Interviewer: The target is beta-hydroxyacyl-ACP dehydratase from Companilactobacillus: MTTKPENLIPQRYPFEFIDKFVRVEAGVEASAIKLISINEWFFSQDNPNNLIVPRPFVIEMMAQTGVGAILSLHEGENLNVFFGGIRNAMFFKDIVPGDVLNITVKMKKIKGKVGLGSGIVLRNEVVICKADLIFIIEG

The starting binder is: QKFRLSLFSPPFAHYYSQEFGLDEDEEKKLLKVVHKMFSRMEKEAGGDPEKLKELARKVYKRVDEAPEKIRKERRRKRRQ

The predicted pose of the binder on its target:
Amino acid sequence: MTTKPENLIPQRYPFEFIDKFVRVEAGVEASAIKLISINEWFFSQDNPNNLIVPRPFVIEMMAQTGVGAILSLHEGENLNVFFGGIRNAMFFKDIVPGDVLNITVKMKKIKGKVGLGSGIVLRNEVVICKADLIFIIEG
Amino acid sequence: QKFRLSLFSPPFAHYYSQEFGLDEDEEKKLLKVVHKMFSRMEKEAGGDPEKLKELARKVYKRVDEAPEKIRKERRRKRRQ
Repeated sequence: MTTKPENLIPQRYPFEFIDKFVRVEAGVEASAIKLISINEWFFSQDNPNNLIVPRPFVIEMMAQTGVGAILSLHEGENLNVFFGGIRNAMFFKDIVPGDVLNITVKMKKIKGKVGLGSGIVLRNEVVICKADLIFIIEG
Repeated sequence: QKFRLSLFSPPFAHYYSQEFGLDEDEEKKLLKVVHKMFSRMEKEAGGDPEKLKELARKVYKRVDEAPEKIRKERRRKRRQ
């Protein structure tokens, strides 16, 4: 199932850091795509010869993908999902304009008000980033 | 209802502190910078997404620069 991010997650412009969901299995897994443009606002203060996506934004892309997996389980409910932590983050390759990122977050466990997710970012089938993410679910 | 960004969150400031080798007092300084800048950004933007974008760019730059500035203060004080 493909869908626009605004159909699943509350983040909006200018903090919508994924372009679309390409697969959603409610409470289990979500996959999204992000196309990296030279016009991304987080590049606006960088030297034009050094356009590398900063790590915080890669983490946010994974986080928003994970929020989609969680909120798809609770469609129609008034839930809040907060970011609770980052564990074991690894960044293997720089991300630059022109890259197409495939972002997948698999929910390892959703118990009570805590979600534990495993995030992976691929470029051309190569893992370029991964992290464990903690989500806090309140409502 | 609020949905939190991972950017500008306490867990993210902690991660950033570890990446830059900040001690506990320096991490507390970073957390204060992050919280203050984010609160100002939201209040000043007043729900205007274009103003929010302009402010976010400036806020991110200051947050991104803060760890090194905090470390430079440590080095300067030690030389004195």

Designer: Every structure and binding outcome here is computed rather than measured.

Interviewer: What do binder mutations K2R, L5H and S6E do?

Designer: Lys2 touches target Phe82, Leu5 meets target Phe15 and Glu60, and Ser6 hydrogen-bonds to that glutamate. Computed binding goes down. Arg2 disengages, His5 keeps only Phe15, and Glu6 may repel Glu60.

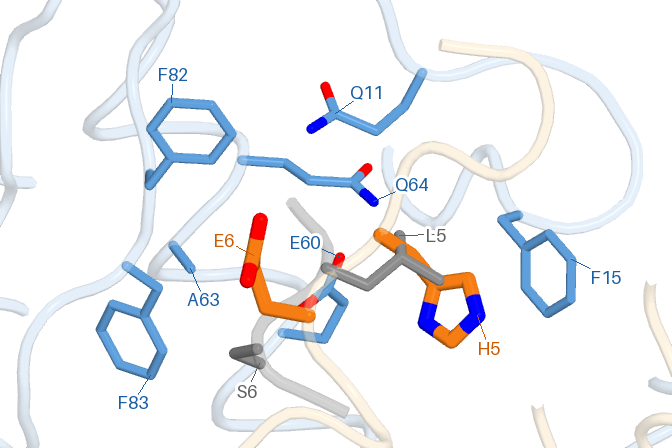
S6E and L5H near target Phe15 and Glu60, with old side chains gray, new ones orange and target residues blue. The close-ups each come from a single predicted structure, whose polar contacts are dashed; the text counts only contacts that most of the models share.

Interviewer: And P11S, H14S and E26D?

Designer: Only Pro11 has steady contacts, along target Phe83 to Gly85. The modelled interface improves greatly, making this variant the template for further mutations. The binder shifts, with Ser11 hydrogen-bonding to target Glu60 and Ser14 to target Ile86's backbone, while Asp26 stays unengaged. Small polar side chains plausibly fit closer, though neither serine is tested alone.

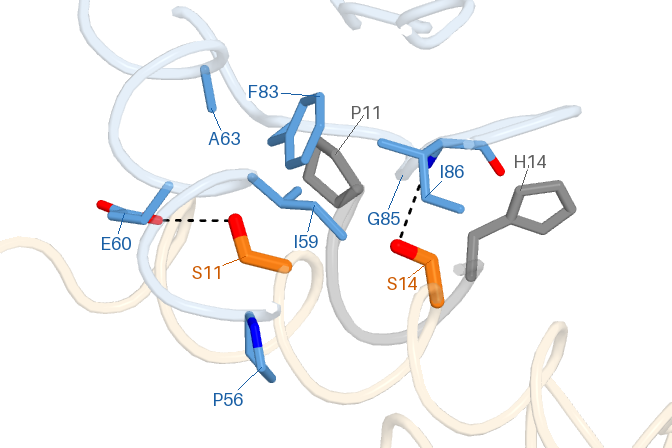
P11S and H14S near target Glu60 and Ile86, with the old binder overlaid on the new pose.

Interviewer: What about P10F, F12M, Y15Q and E50R?

Designer: On the target, Pro10 touches Phe83, Phe12 and Tyr15 flank Pro56, and Glu50 hydrogen-bonds to Tyr13. This variant is predicted to weaken binding sharply. Met12 loses target Phe57 and Arg50 loses Tyr13, suggesting costs in both aromatic packing and hydrogen bonding.

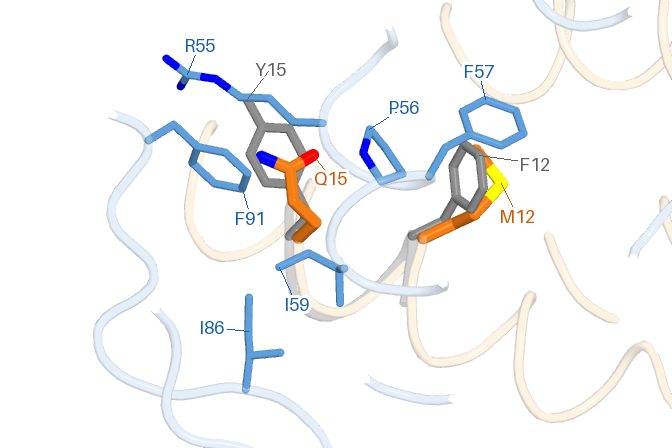
Y15Q and F12M beside target Pro56 and Phe57.

Interviewer: How do Q1E, Y15G, E19W and E27V fare?

Designer: Tyr15 covers target Arg55, Pro56, Ile59 and Phe91, while Glu27 pairs with target Arg87. Computed binding falls steeply. Trp19 takes over much of the tyrosine's patch in a shifted pose, but the salt bridge disappears, and glycine may loosen the helix.

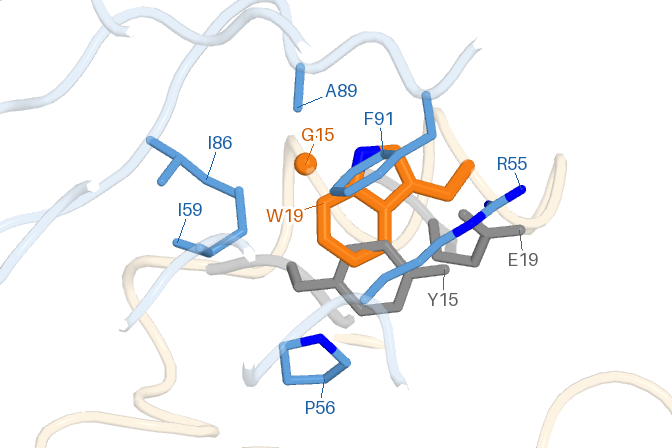
E19W and Y15G near target Arg55, Ile59 and Phe91.

Interviewer: Suppose the mutations are R4K, L7K, F12H and E27S?

Designer: Leu7 rests against target Gln11, Gln64, Val67 and Phe83, and Glu27 has its salt bridge. The modelled interface deteriorates badly. Lys7 reaches only target Phe82, and Ser27 loses the bridge. Charge probably suits leucine's partly nonpolar site poorly.

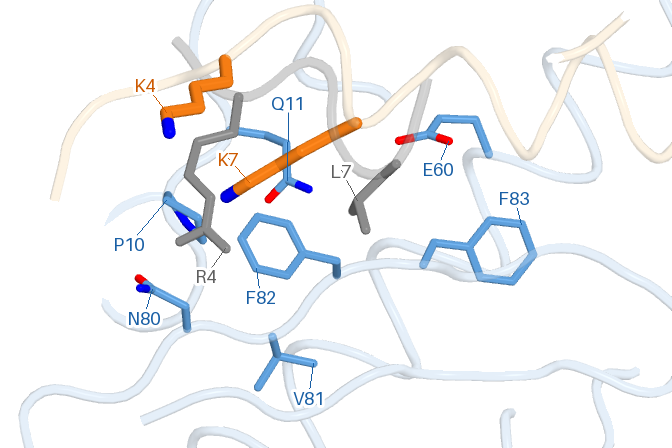
L7K and R4K near target Gln11 and Phe82.

Interviewer: What of F3Y, F8V, E27D and Y60D?

Designer: Phe8 and Tyr60 lie among target aromatics, sharing Phe57, and Glu27 pairs with target Arg87. By the model, this variant is far less likely to bind. No reliable placement emerges, so lost aromatic packing is only a possible cause.

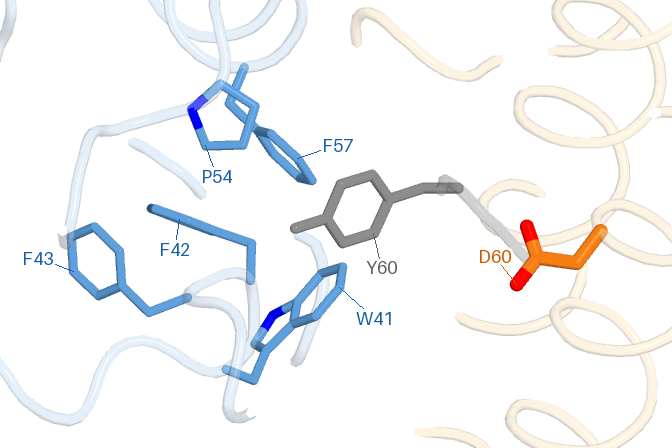
Y60D overlaid on the template's pose, near target Trp41 and Phe57.

Interviewer: And F12L, S14Q, L52W and Y60V?

Designer: On the target, Phe12 touches Pro56 and Phe57, Ser14 bonds to Ile86, Leu52 meets Pro14 and Phe15, and Tyr60 spans Trp41, Phe42, Pro54 and Phe57. The combination is predicted to destabilize the complex severely. Leu12 keeps only Pro56, Trp52 only Phe15 and Val60 only Phe57, while Gln14 loses the hydrogen bond. These losses probably add up.

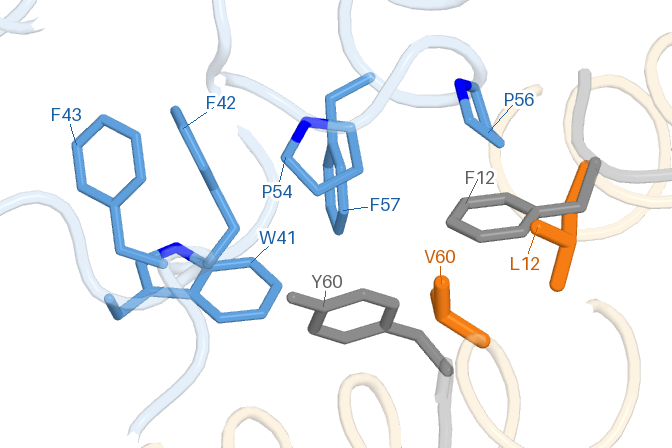
Y60V and F12L near target Trp41, Pro56 and Phe57.

Interviewer: What happens with L5Y, L7R, L52A and A56V?

Designer: Leu7 sits by target Val67, Leu52 by target Pro14, and Ala56 by target Trp41. Computed binding drops. Val56 adds target Phe57, but Ala52 loses Pro14, and Arg7 leaves leucine's site to hydrogen-bond with target Val81's backbone. The gains apparently cannot replace the lost packing.

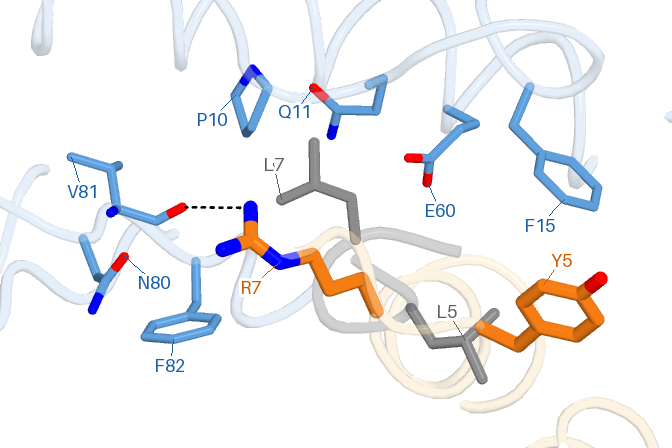
L7R and L5Y near target Phe15 and Val81.

Interviewer: How about L7N, F8L and D23N?

Designer: Leu7 occupies that same site, Phe8 touches target Phe15, Phe17, Phe57 and Glu60, and Asp23 has no lasting partner. Binding is predicted to weaken. Asn7 merely grazes Glu60 and Leu8 loses Phe57, probably burying less nonpolar surface.

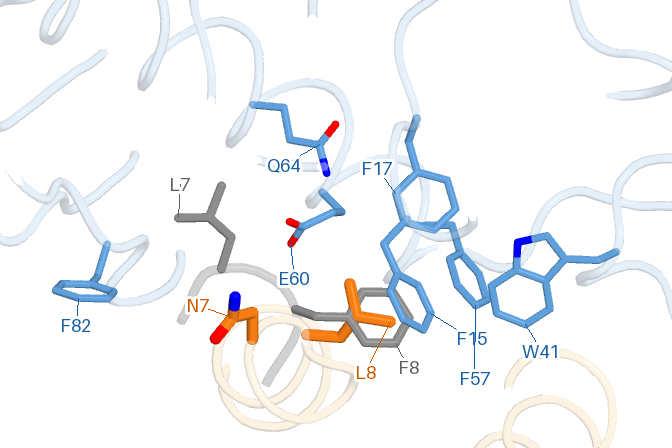
F8L and L7N near target Phe57 and Glu60.

Interviewer: What do R4Q, P10A, A56L and R57K do?

Designer: On the target, Arg4 brushes Gln11, Pro10 touches Phe83, and Ala56 and Arg57 meet Trp41. These mutations are predicted to stabilize the complex, and all enter the template. Gln4 nestles against target Gln11 and Phe15 and hydrogen-bonds to Arg12's backbone. The others keep their packing partners, though Lys57 loses a hydrogen bond. Glutamine's contacts, alanine's helix preference or leucine's bulk could each contribute.

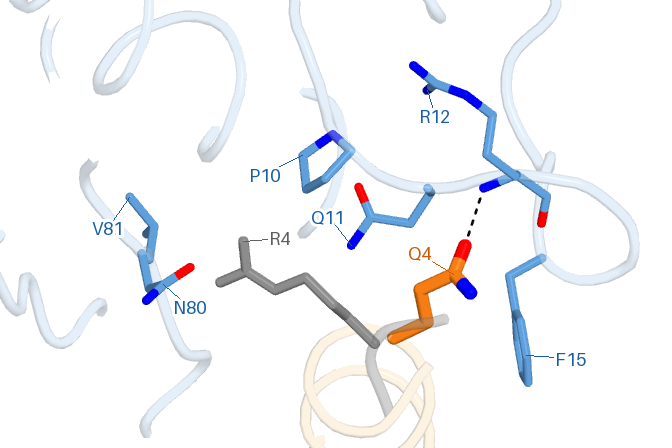
R4Q beside target Gln11, Arg12 and Phe15.

Interviewer: And F3Y, F8A, S11R and F12M?

Designer: All three phenylalanines contact target aromatics, and Ser11 bonds to target Glu60. Computed binding plunges, leaving no dependable pose. Alanine may leave a cavity, and arginine may crowd serine's site.

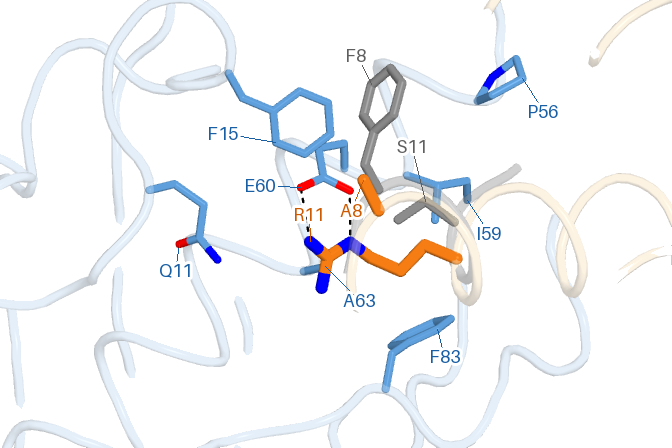
S11R and F8A near target Phe15, Glu60 and Phe83.

Interviewer: What follows from F12L, L52F, K53M and K57A?

Designer: On the target, Phe12 reaches Phe57, Leu52 touches Pro14, Lys53 hydrogen-bonds to Tyr13, and Lys57 lies against Trp41. The modelled interface deteriorates markedly. Of these interactions only the Pro14 contact survives, and binder Glu50 also loses its Tyr13 bond. Met53 retains lysine's packing, hinting that packing alone is insufficient there.

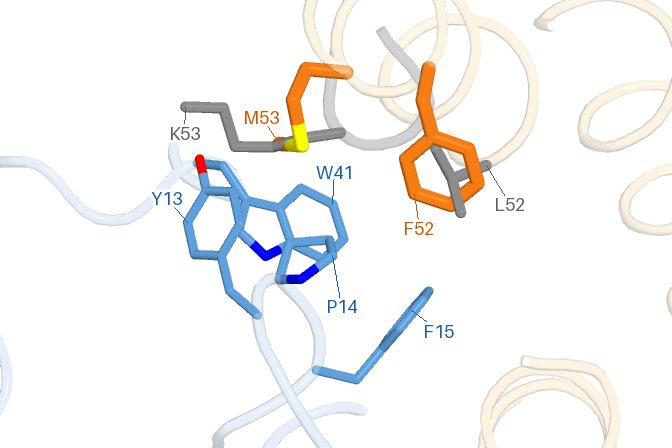
K53M and L52F near target Tyr13 and Pro14.

Interviewer: What about A10V, S11L, Q18F and K61Y?

Designer: Ala10 touches target Phe83, Ser11 bonds to target Glu60, and Gln18 to the target backbone at Asn88 and Ala89. The model makes binding much less likely. Tyr61 gains a hydrogen bond to target Ser44, but Leu11 and Phe18 cannot make their predecessors' bonds, which probably matters more.

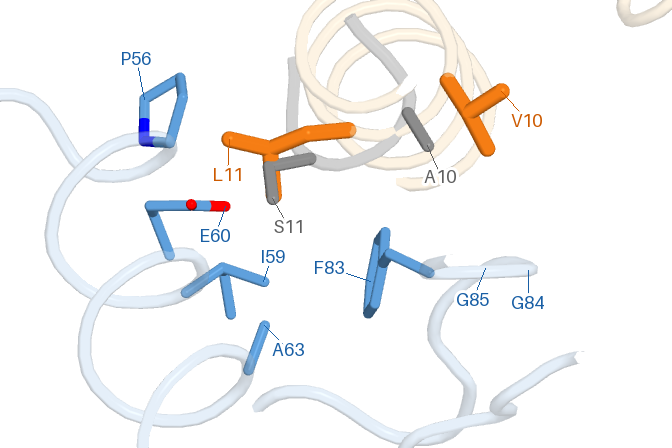
S11L and A10V near target Glu60 and Phe83.

Interviewer: And Y16D, E50P and L56V?

Designer: On the target, Tyr16 touches Pro56, Glu50 bonds to Tyr13, and Leu56 meets Phe15 and Trp41. Computed binding goes far down. Without a trustworthy pose, I can only suggest that proline disturbs its helix or aspartate sacrifices packing.

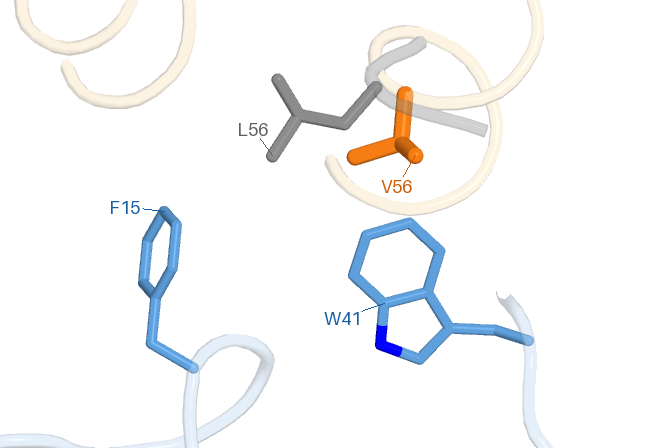
L56V overlaid on the template's pose, beside target Phe15 and Trp41.

Interviewer: How do L7F, F8L, Y15V and E50S compare?

Designer: On the target, Leu7 contacts Ala63 and Val67, Phe8 reaches Phe17, Tyr15 meets Arg55, and Glu50 bonds to Tyr13. The set is predicted to weaken binding greatly. Phe7 keeps leucine's partners and adds target Val81, but the Phe17 and Arg55 contacts and Tyr13 bond vanish, plausibly outweighing that gain.

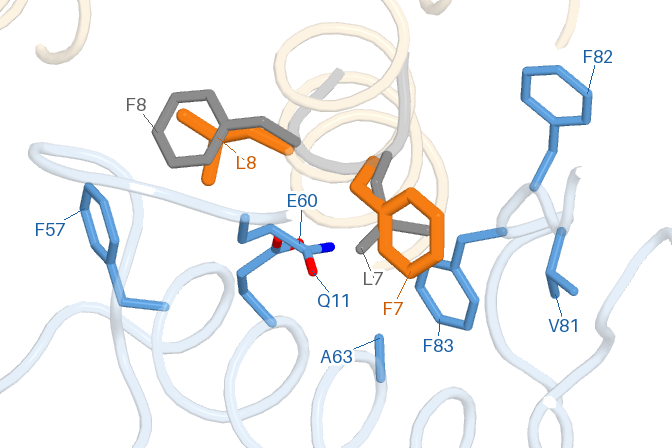
L7F and F8L near target Phe57, Ala63 and Val81.

Interviewer: What of F12Y, Y15W, Q18S and K61L?

Designer: Phe12 and Tyr15 flank target Pro56, while Gln18 bonds to the target backbone. The modelled interface deteriorates substantially. Trp15 keeps tyrosine's partners, but Tyr12 loses target Phe57, and Ser18 seems too short for glutamine's bonds.

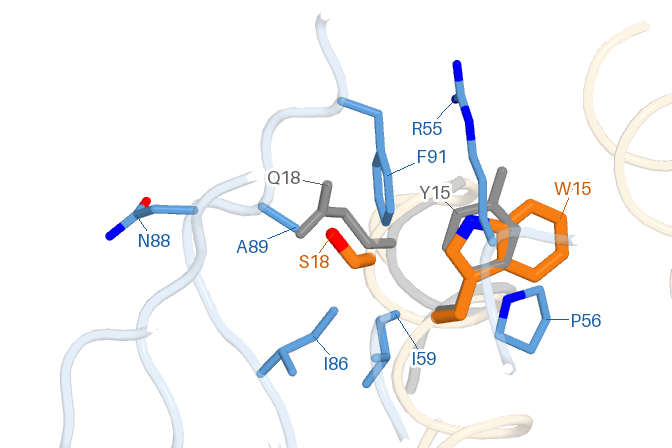
Y15W and Q18S near target Pro56, Asn88 and Ala89.

Interviewer: And F3Y, F8L and H35R?

Designer: Phe3 touches target Asn80 and Phe82, Phe8 sits among target aromatics, and His35 has no steady contact. Computed binding drops sharply. Tyr3 disengages, while Leu8 keeps its neighbours and gains a backbone bond to target Glu60. Losing Phe3's packing may matter, but the contacts do not clearly explain so large a drop.

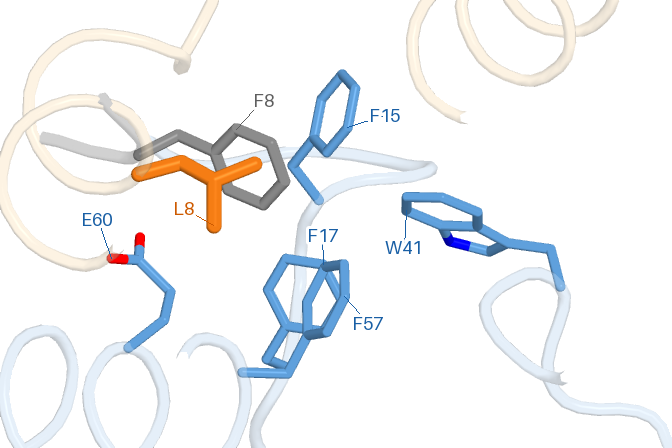
F8L among target Phe15, Phe17 and Phe57.

Interviewer: What happens with F3W, Q18S, L56M and Y60M?

Designer: On the target, Phe3 meets Phe82, Leu56 touches Trp41, and Gln18 and Tyr60 bond to backbone. This variant is predicted to destabilize the complex strongly. Met56 keeps its partners, but Trp3 and Ser18 only skim the surface, and Met60 retains just target Phe57. Lost hydrogen bonds and ring packing probably both contribute.

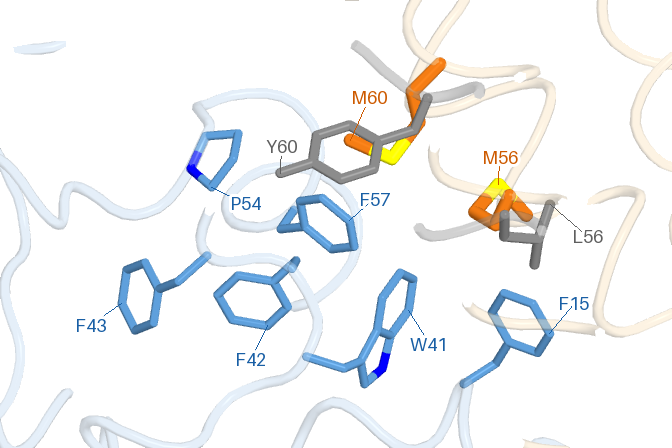
Y60M and L56M near target Trp41, Phe42 and Phe57.

Interviewer: Which design comes out best overall?

Designer: The template carrying P11S, H14S, E26D, R4Q, P10A, A56L and R57K, whose computed binding is far above the starting design's: QKFQLSLFSASFASYYSQEFGLDEDDEKKLLKVVHKMFSRMEKEAGGDPEKLKELLKKVYKRVDEAPEKIRKERRRKRRQ

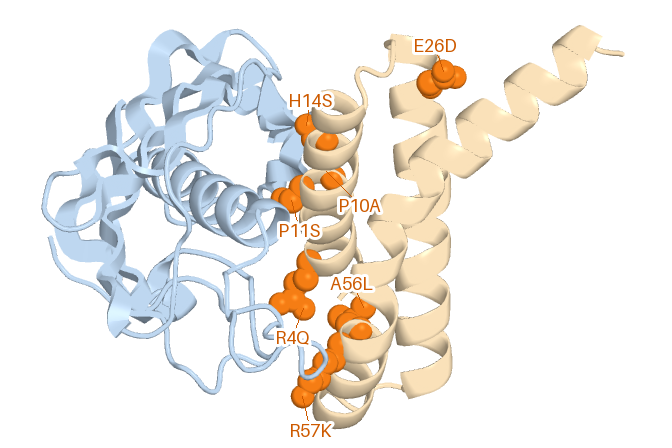
The final complex, with target pale blue, binder pale orange and mutated side chains as orange spheres.

Interviewer: So what does this target want from a binder?

Designer: Since mutations come in groups, individual preferences are inferences. The predictions favor a hydrophobic core: Leu7 against target Ala63 and Val67, Phe8 among target Phe15, Phe17 and Phe57, Phe12 and Tyr15 around target Pro56, Phe3 on target Phe82, and Tyr60 beside target Trp41.

They also favor polar side chains of suitable length: small serines at binder positions 11 and 14 for target Glu60 and Ile86, glutamines at 4 and 18 for target backbone, Glu27 for target Arg87, and Glu50 and Lys53 for target Tyr13. They argue against polar or charged residues at binder position 7, shrinking the core aromatics, and trading hydrogen bonds for nonpolar bulk.